Nanobody variants against a Pseudomonas Hpt domain-containing protein

A glutamate stood at the centre of the helical site on this target, an Hpt domain-containing protein from Pseudomonas. It had a second glutamate about one turn away, and a stretch of glutamines and nonpolar residues on its other side. The binder was a nanobody of 120 residues. All structures were computed, and every effect on binding described here came from a calculation rather than an experiment.

Target sequence: MLVSLMNEAREDGALLEQALASADAPLVMERLHRLVGSLAFVGGADLERHGEQLIAQVQVYGLVASTPQLHAFQRNLQVYITYLSRL

Starting nanobody: QVQLVETGGGLVQAGGSLRLSCAASGNIFNVYVMGWFRQAPGKQRELVAAITYRGFALYADSVKGRFTISRDNTKGSVYLQMNSLKPEDTAVYYCAAFVLGGSGRTQRYWGRGTQVTVSS

Computed backbone of the complex, before any changes:
Amino acid sequence: MLVSLMNEAREDGALLEQALASADAPLVMERLHRLVGSLAFVGGADLERHGEQLIAQVQVYGLVASTPQLHAFQRNLQVYITYLSRL
Amino acid sequence: QVQLVETGGGLVQAGGSLRLSCAASGNIFNVYVMGWFRQAPGKQRELVAAITYRGFALYADSVKGRFTISRDNTKGSVYLQMNSLKPEDTAVYYCAAFVLGGSGRTQRYWGRGTQVTVSS
């Protein structure tokens, strides 16, 4: 159960990274929504909050202006997934 | 097709409080993010606060701890509680709704704005 949810989050994180690299704003938004939903089920409340705030930020300021914060989110996601894998 | 109507602006002394309300109507099911922007004379319109459908808020640094955004999804309303007001908060405040369009571009809808004036 937890391993399956972690793998989904890892895959969504990788897809988000790809969407960022291609500057595809609709795809970034789609992947953010999926990640936030997944994080709610694996107990990642801080990351869920961060992801929701990023959804708002991308809509308000656009993808380019939000890219540094999106990269910070990706780093935090990786740290959290690594933490979960060692429980 | 989102229509936005702001209420609650006015004149208030520094240190005072105001509560802004915004009612959204039309096709509001596609509105994930709503918020408040403000524009002072001679300045660019800037974000004050935004809130997602799930209730997660984003604030400008200049208003953190003084302003609170909230949302009633049942009514399609968004609110801004403004406490400890300062003269630099004087601006026209605009309600905003953000909809991701079919082309993937964000569509922005604006209200007419409501004047907030904070006197010394």
């Amino acid at each position: 159960m937890l391993v399956s949810l972690m793998n989904e989050a890892r895959e969504d994180g990788a897809l988000l990274e790809q969407a960022l690299a291609s500057a595809d704003a609709p795809l970034v938004m789609e992947r953010l929504h999926r990640l936030v939903g997944s994080l709610a089920f694996v107990g990642g409340a801080d990351l869920e909050r961060h992801g929701e705030q990023l959804i708002a930020q991308v809509q308000v300021y656009g993808l380019v202006a939000s890219t540094p914060q999106l990269h910070a989110f990706q780093r935090n996601l990786q740290v959290y997934i690594t933490y979960l894998s060692r429980l | 097709q989102v229509q936005l109507v702001e209420t609650g602006g006015g004149l208030v002394q520094a240190g005072g409080s105001l509560r802004l309300s915004c009612a959204a109507s039309g096709n509001i099911f596609n509105v994930y993010v709503m918020g408040w922007f403000r524009q002072a004379p001679g300045k660019q319109r800037e974000l004050v606060a935004a809130i997602t459908y799930r209730g997660f808020a984003l604030y400008a640094d200049s208003v953190k701890g003084r302003f609170t955004i909230s949302r009633d999804n049942t009514k399609g309303s968004v609110y801004l509680q403004m406490n400890s007001l300062k003269p630099e908060d004087t601006a026209v405040y605009y309600c905003a709704a953000f909809v991701l369009g079919g082309s993937g571009r964000t569509q922005r809808y604006w209200g007419r704005g409501t004047q907030v004036t904070v006197s010394s």

Numbering ran sequentially along each chain, without an antibody scheme. The central glutamate, target E52, was met by binder Y32, T52 and R54, while the nanobody's framework and CDR3 covered target Q59, V60 and Y61. Each variant was built on the running best, initially the starting design, and compared with it.

Variant 1. With R54I in CDR2, the nanobody was predicted to bind the target less well. The arginine had formed salt bridges with target E48 and E52. Isoleucine offered neither charge nor reach, which probably mattered, although the variant could not be placed reliably enough to read its contacts.

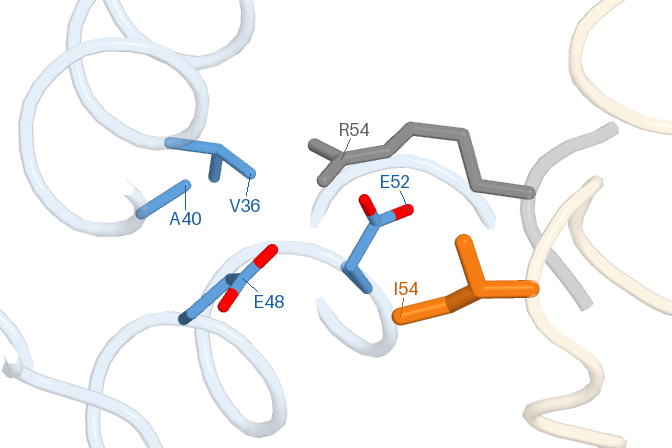
R54I near target E48 and E52, with the old side chain in gray, the new one in orange and target residues in blue, as in all the close-ups. Throughout, dashed lines are the polar contacts of just the one model drawn; the text counts only contacts that most of the models share.

Variant 2. The Y32S, R54E, S103N variant was a worse predicted binder than the running best. Binder Y32 in CDR1 had rested against target H33 and I55 and hydrogen-bonded to E52, while S103 in CDR3 only grazed P26. Losing the ring and setting an acid beside the target's glutamates were both plausible costs, but the pose was uncertain.

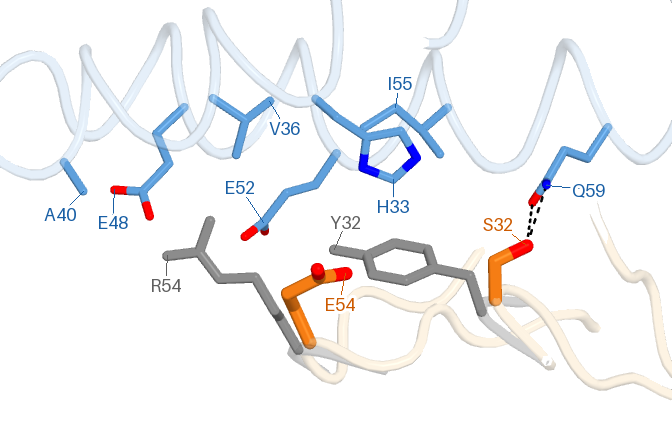
Y32S and R54E with target H33, E48, E52 and I55.

Variant 3. Following R54F, the modelled complex was less stable and had no dependable arrangement. Phenylalanine kept much of the arginine's bulk but could not pair with target E48 or E52, suggesting that size alone was insufficient here.

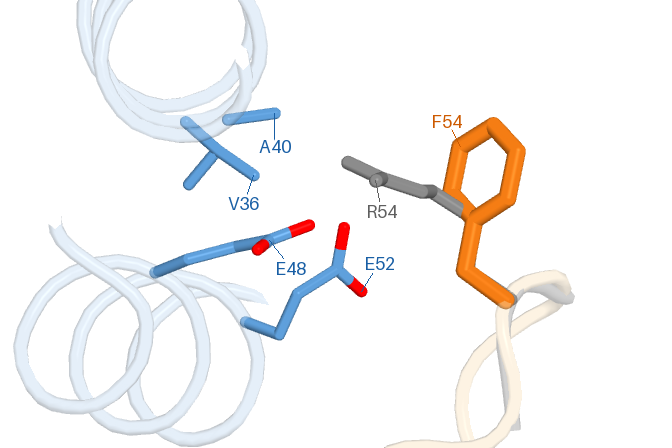
R54F, overlaid on the earlier pose, with target E48 and E52.

Variant 4. The effect of Y32I, F56K and L100V was unfavorable for predicted binding. Binder F56 in CDR2 had lain across target E48, R49 and E52, and L100 in CDR3 had touched M29. Two rings were removed and the leucine shortened, so lost packing was a reasonable explanation, though no trustworthy pose confirmed it.

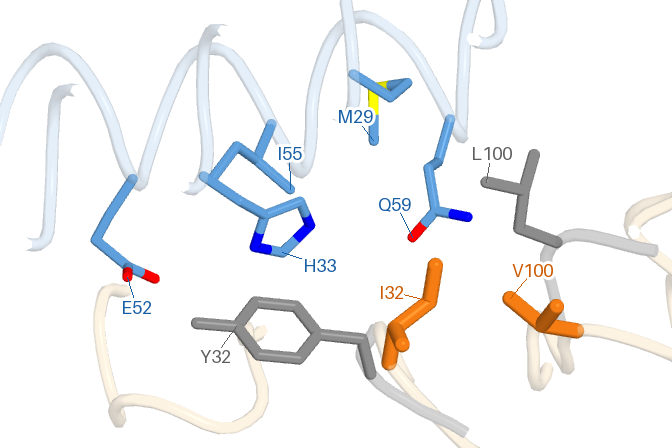
Y32I and L100V, overlaid on the earlier pose, with target M29, H33 and I55.

Variant 5. Together, Y32N, T52N and L58H pushed predicted binding downward. Binder Y32 and T52 had both hydrogen-bonded to target E52, and L58 in CDR2 had leaned on Q57. Asparagine can also donate hydrogen bonds, but with different geometry, and this combination gave no settled pose.

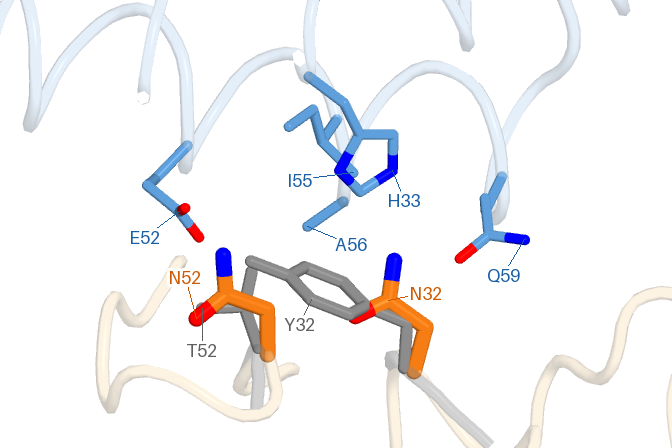
Y32N and T52N, overlaid on the earlier pose, with target H33, E52 and I55.

Variant 6. With Y32I, T52D and F56S, the binder was expected to bind more weakly, and its placement was unclear. The substitutions removed both hydroxyls that had bonded to target E52, along with the ring over E48 and R49. The new aspartate may also have repelled E52, but these costs could not be separated.

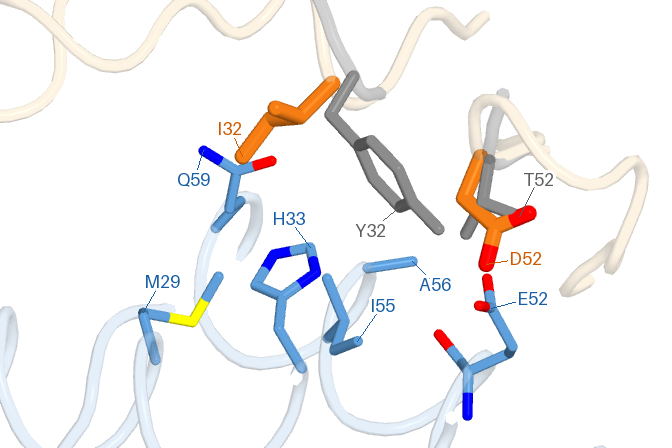
Y32I and T52D, overlaid on the earlier pose, with target H33, E52 and I55.

Variant 7. The F98W, L100I, G104D variant, altered only in CDR3, was computed to be a poorer binder than the running best. Binder F98 had sat against target Q59 and V60, L100 against M29, and G104 at the fringe of P26. A larger ring, altered branching or a stiffer, charged loop could each have disturbed the fit, and the pose was too uncertain to tell.

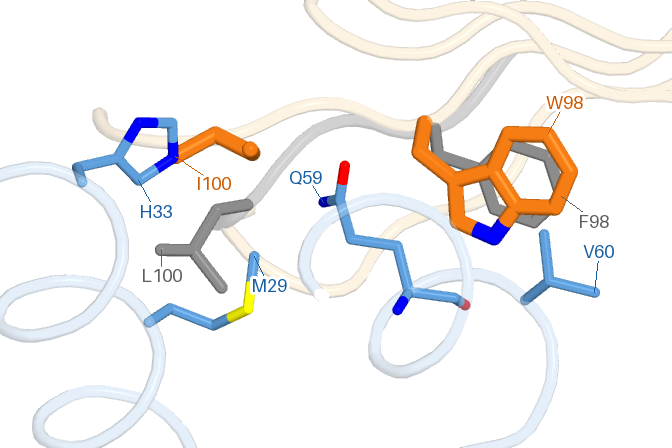
F98W and L100I, overlaid on the earlier pose, with target M29, Q59 and V60.

Variant 8. Following V33H, L58Q and T106H, the predicted complex was less stable, with no reliable geometry. Binder V33 in CDR1 had fitted against target A56 and Q59, L58 had met Q57, and T106 in CDR3 had brushed Q59. Histidine may have been too large for the valine's place, but it was not tested alone.

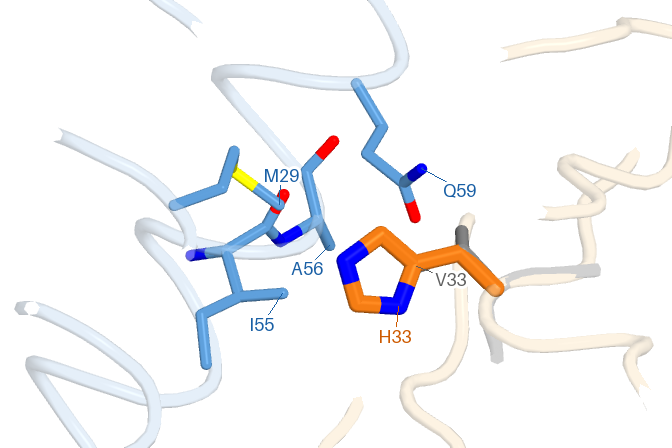
V33H, overlaid on the earlier pose, with target A56 and Q59.

Variant 9. The effect of L58I was strongly favorable for predicted binding. Leucine had contacted target Q57, whereas isoleucine settled against Q53 and A56. The two are isomers, so shape was the likely cause: branching nearer the backbone apparently suited this part of the helix. The substitution entered the running best.

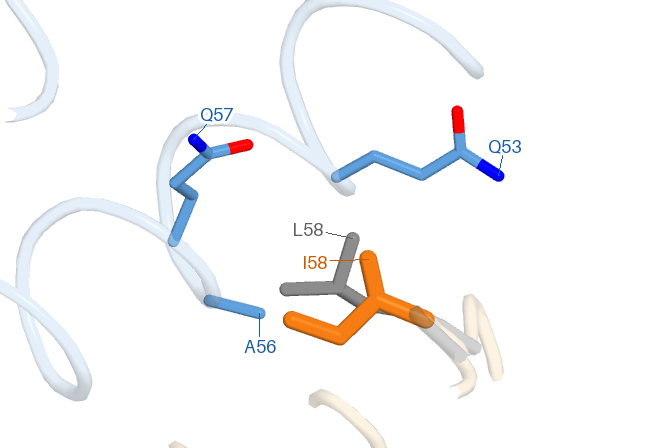
L58I with target Q53, A56 and Q57.

Variant 10. R54S pushed predicted binding sharply downward and left the pose unresolved. Serine was polar, but short and uncharged, and could not replace the salt bridges to target E48 and E52. Taken with the isoleucine and phenylalanine variants, this pointed to a need for a long, positive side chain.

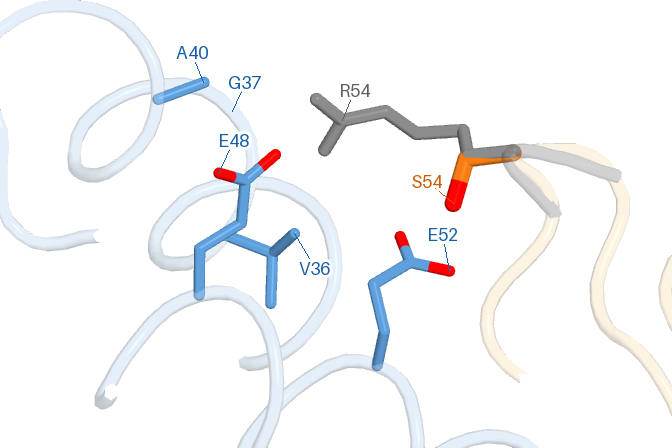
R54S, overlaid on the earlier pose, with target E48 and E52.

Variant 11. With Y32T, V33A and A57I, the nanobody was predicted to bind far less well. The CDR1 substitutions shrank side chains that had covered target H33, E52, I55, A56 and Q59. In CDR2, binder A57 had hydrogen-bonded to Q53 through its backbone. Without a credible pose, lost packing could not be distinguished from a disturbed loop.

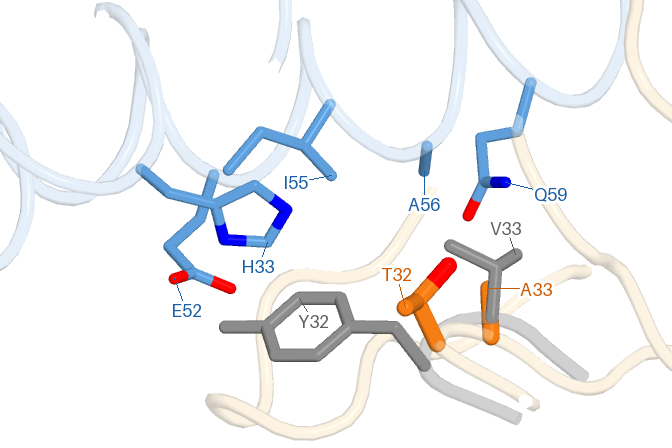
Y32T and V33A, overlaid on the earlier pose, with target H33, E52, I55, A56 and Q59.

Variant 12. The F56R, G104Q, T106I variant was a much worse predicted binder than the running best and could not be positioned with confidence. Binder G104 and T106 had made only glancing contacts, with target A25 and P26 and with Q59 respectively. Arginine might have seemed suited to E48 and E52, but it gave up the ring and could have brought like charge near target R49.

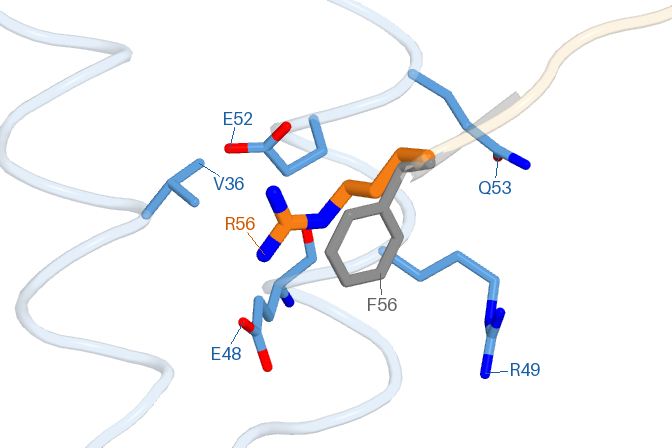
F56R, overlaid on the earlier pose, with target E48, R49 and E52.

Variant 13. Following F29S, F56Y and V99T, the modelled complex was more stable. Binder Y56 kept the ring's contacts with target E48, R49 and E52 and added a hydrogen bond to E48. Position 29 in CDR1 made no lasting contact before or after, and position 99 in CDR3 still only skimmed Q59. Elsewhere, binder F37 regained a contact with V60 and T52 lost one with A56. The added bond was a plausible but unisolated cause, and all three substitutions were carried forward.

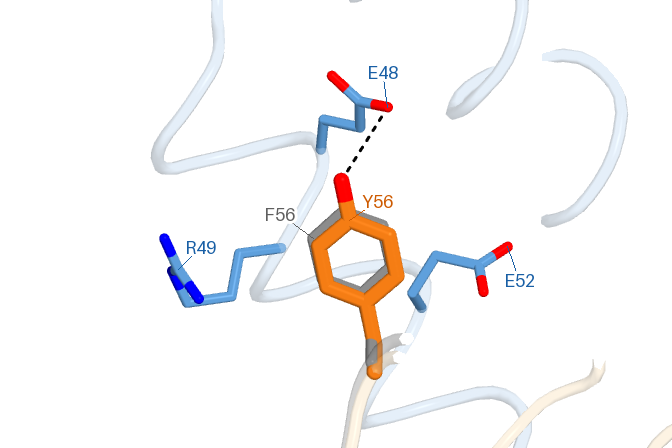
F56Y with target E48, R49 and E52.

Variant 14. The effect of A57T was strongly unfavorable for predicted binding, and no firm pose emerged. Alanine had bonded to target Q53 through its backbone, which threonine could in principle also do, so the contacts did not explain the loss. A branched side chain may have distorted CDR2, as isoleucine might have done earlier.

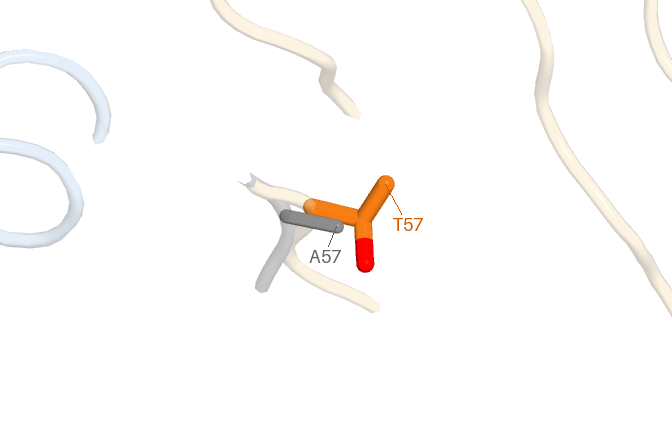
A57T, with no target residue close enough to be drawn.

Variant 15. Y56D drove predicted binding far down and left the placement in doubt. Tyrosine had spanned target E48, R49 and E52 and donated a hydrogen bond to E48. Aspartate lost that surface and added negative charge near the glutamates. Since lysine, serine and arginine had also appeared only in poorer variants, the missing ring was a likely common factor.

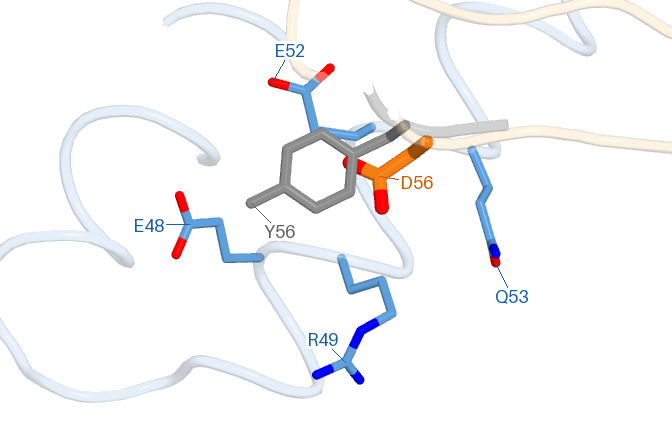
Y56D, overlaid on the earlier pose, with target E48, R49 and E52.

Variant 16. With I28T, Y53R and T106S, the binder was expected to bind the target better. Binder T106 had merely brushed target Q59, whereas S106 hydrogen-bonded to it, and binder R105 came to rest against P26. Positions 28 in CDR1 and 53 in CDR2 had no persistent target contact in either form. The smaller serine may have let CDR3 settle closer, though its share was not isolated. All three substitutions joined the running best.

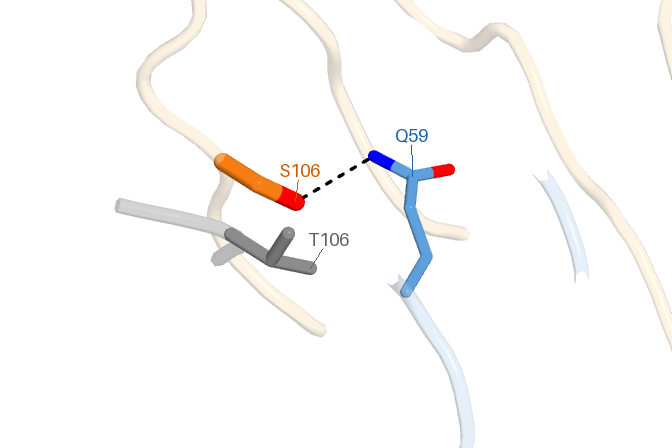
T106S with target Q59, the old binder overlaid on the new pose.

Variant 17. The I58L, T99V, G104D variant was computed to be a far weaker binder than the running best, with no dependable pose. Binder I58 had contacted target Q53 and A56, T99 had by now formed a backbone hydrogen bond to Q59, and G104 lay at the edge of P26, M29 and E30. Reversing the earlier gain at position 58 probably contributed, and aspartate near E30 may have added repulsion.

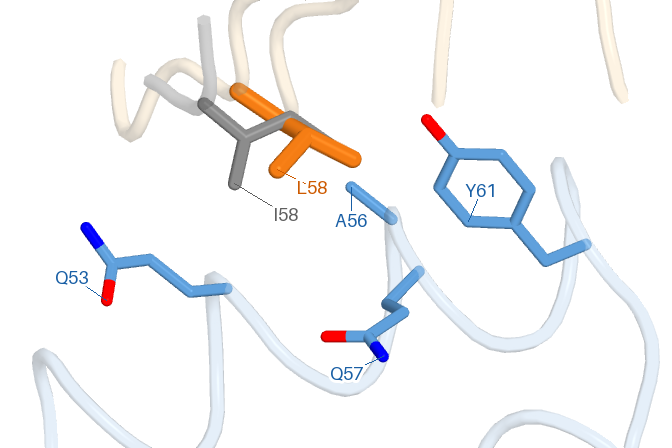
I58L, overlaid on the earlier pose, with target Q53, A56 and Q57.

Variant 18. Following V33H, F98Y and R108L, the predicted complex was much less stable and its arrangement uncertain. Binder V33 and F98 had flanked target Q59, touching A56 and V60 respectively, while R108 in CDR3 now only grazed V60. Added bulk and polarity at this snug patch could have accounted for the loss, but no substitution was singled out.

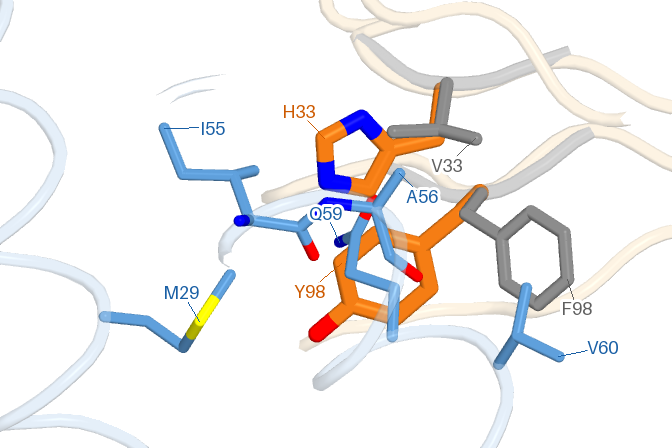
V33H and F98Y, overlaid on the earlier pose, with target A56, Q59 and V60.

The best design overall was variant 16, which carried I28T, F29S, Y53R, F56Y, L58I, V99T and T106S. It was predicted to bind far better than the start, with a confidently modelled interface.

Final nanobody: QVQLVETGGGLVQAGGSLRLSCAASGNTSNVYVMGWFRQAPGKQRELVAAITRRGYAIYADSVKGRFTISRDNTKGSVYLQMNSLKPEDTAVYYCAAFTLGGSGRSQRYWGRGTQVTVSS

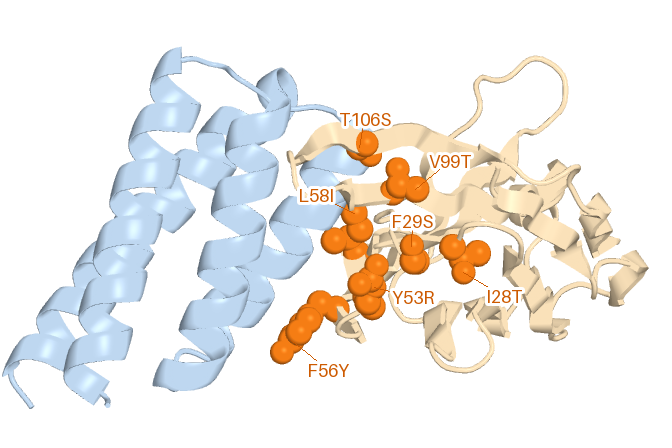
The final complex, with the target in pale blue, the binder in pale orange and side chains that differ from the start as orange spheres.

At the target's acidic patch, the predictions favored arginine at binder position 54, which in the final model paired with E48 and lay against E52. They favored a ring at 56, with tyrosine able to bond to E48, and retained Y32 and T52 as hydrogen-bond donors to E52. Along target Q53 and A56, they preferred alanine at binder 57 and isoleucine over leucine at 58.

Around target Q59, V60 and Y61, the favored design kept nonpolar binder V33, F37, L47 and F98, with the T99 backbone and S106 bonding to Q59. Binder L100 covered target M29 and H33, and R105 met P26. The predictions argued most directly against losing the charge at 54, branching at 57 and aspartate at 56. Less certainly, because these substitutions came only in groups, they discouraged removing the ring at 32, enlarging 33 or 98, and placing acids at 52 or 104.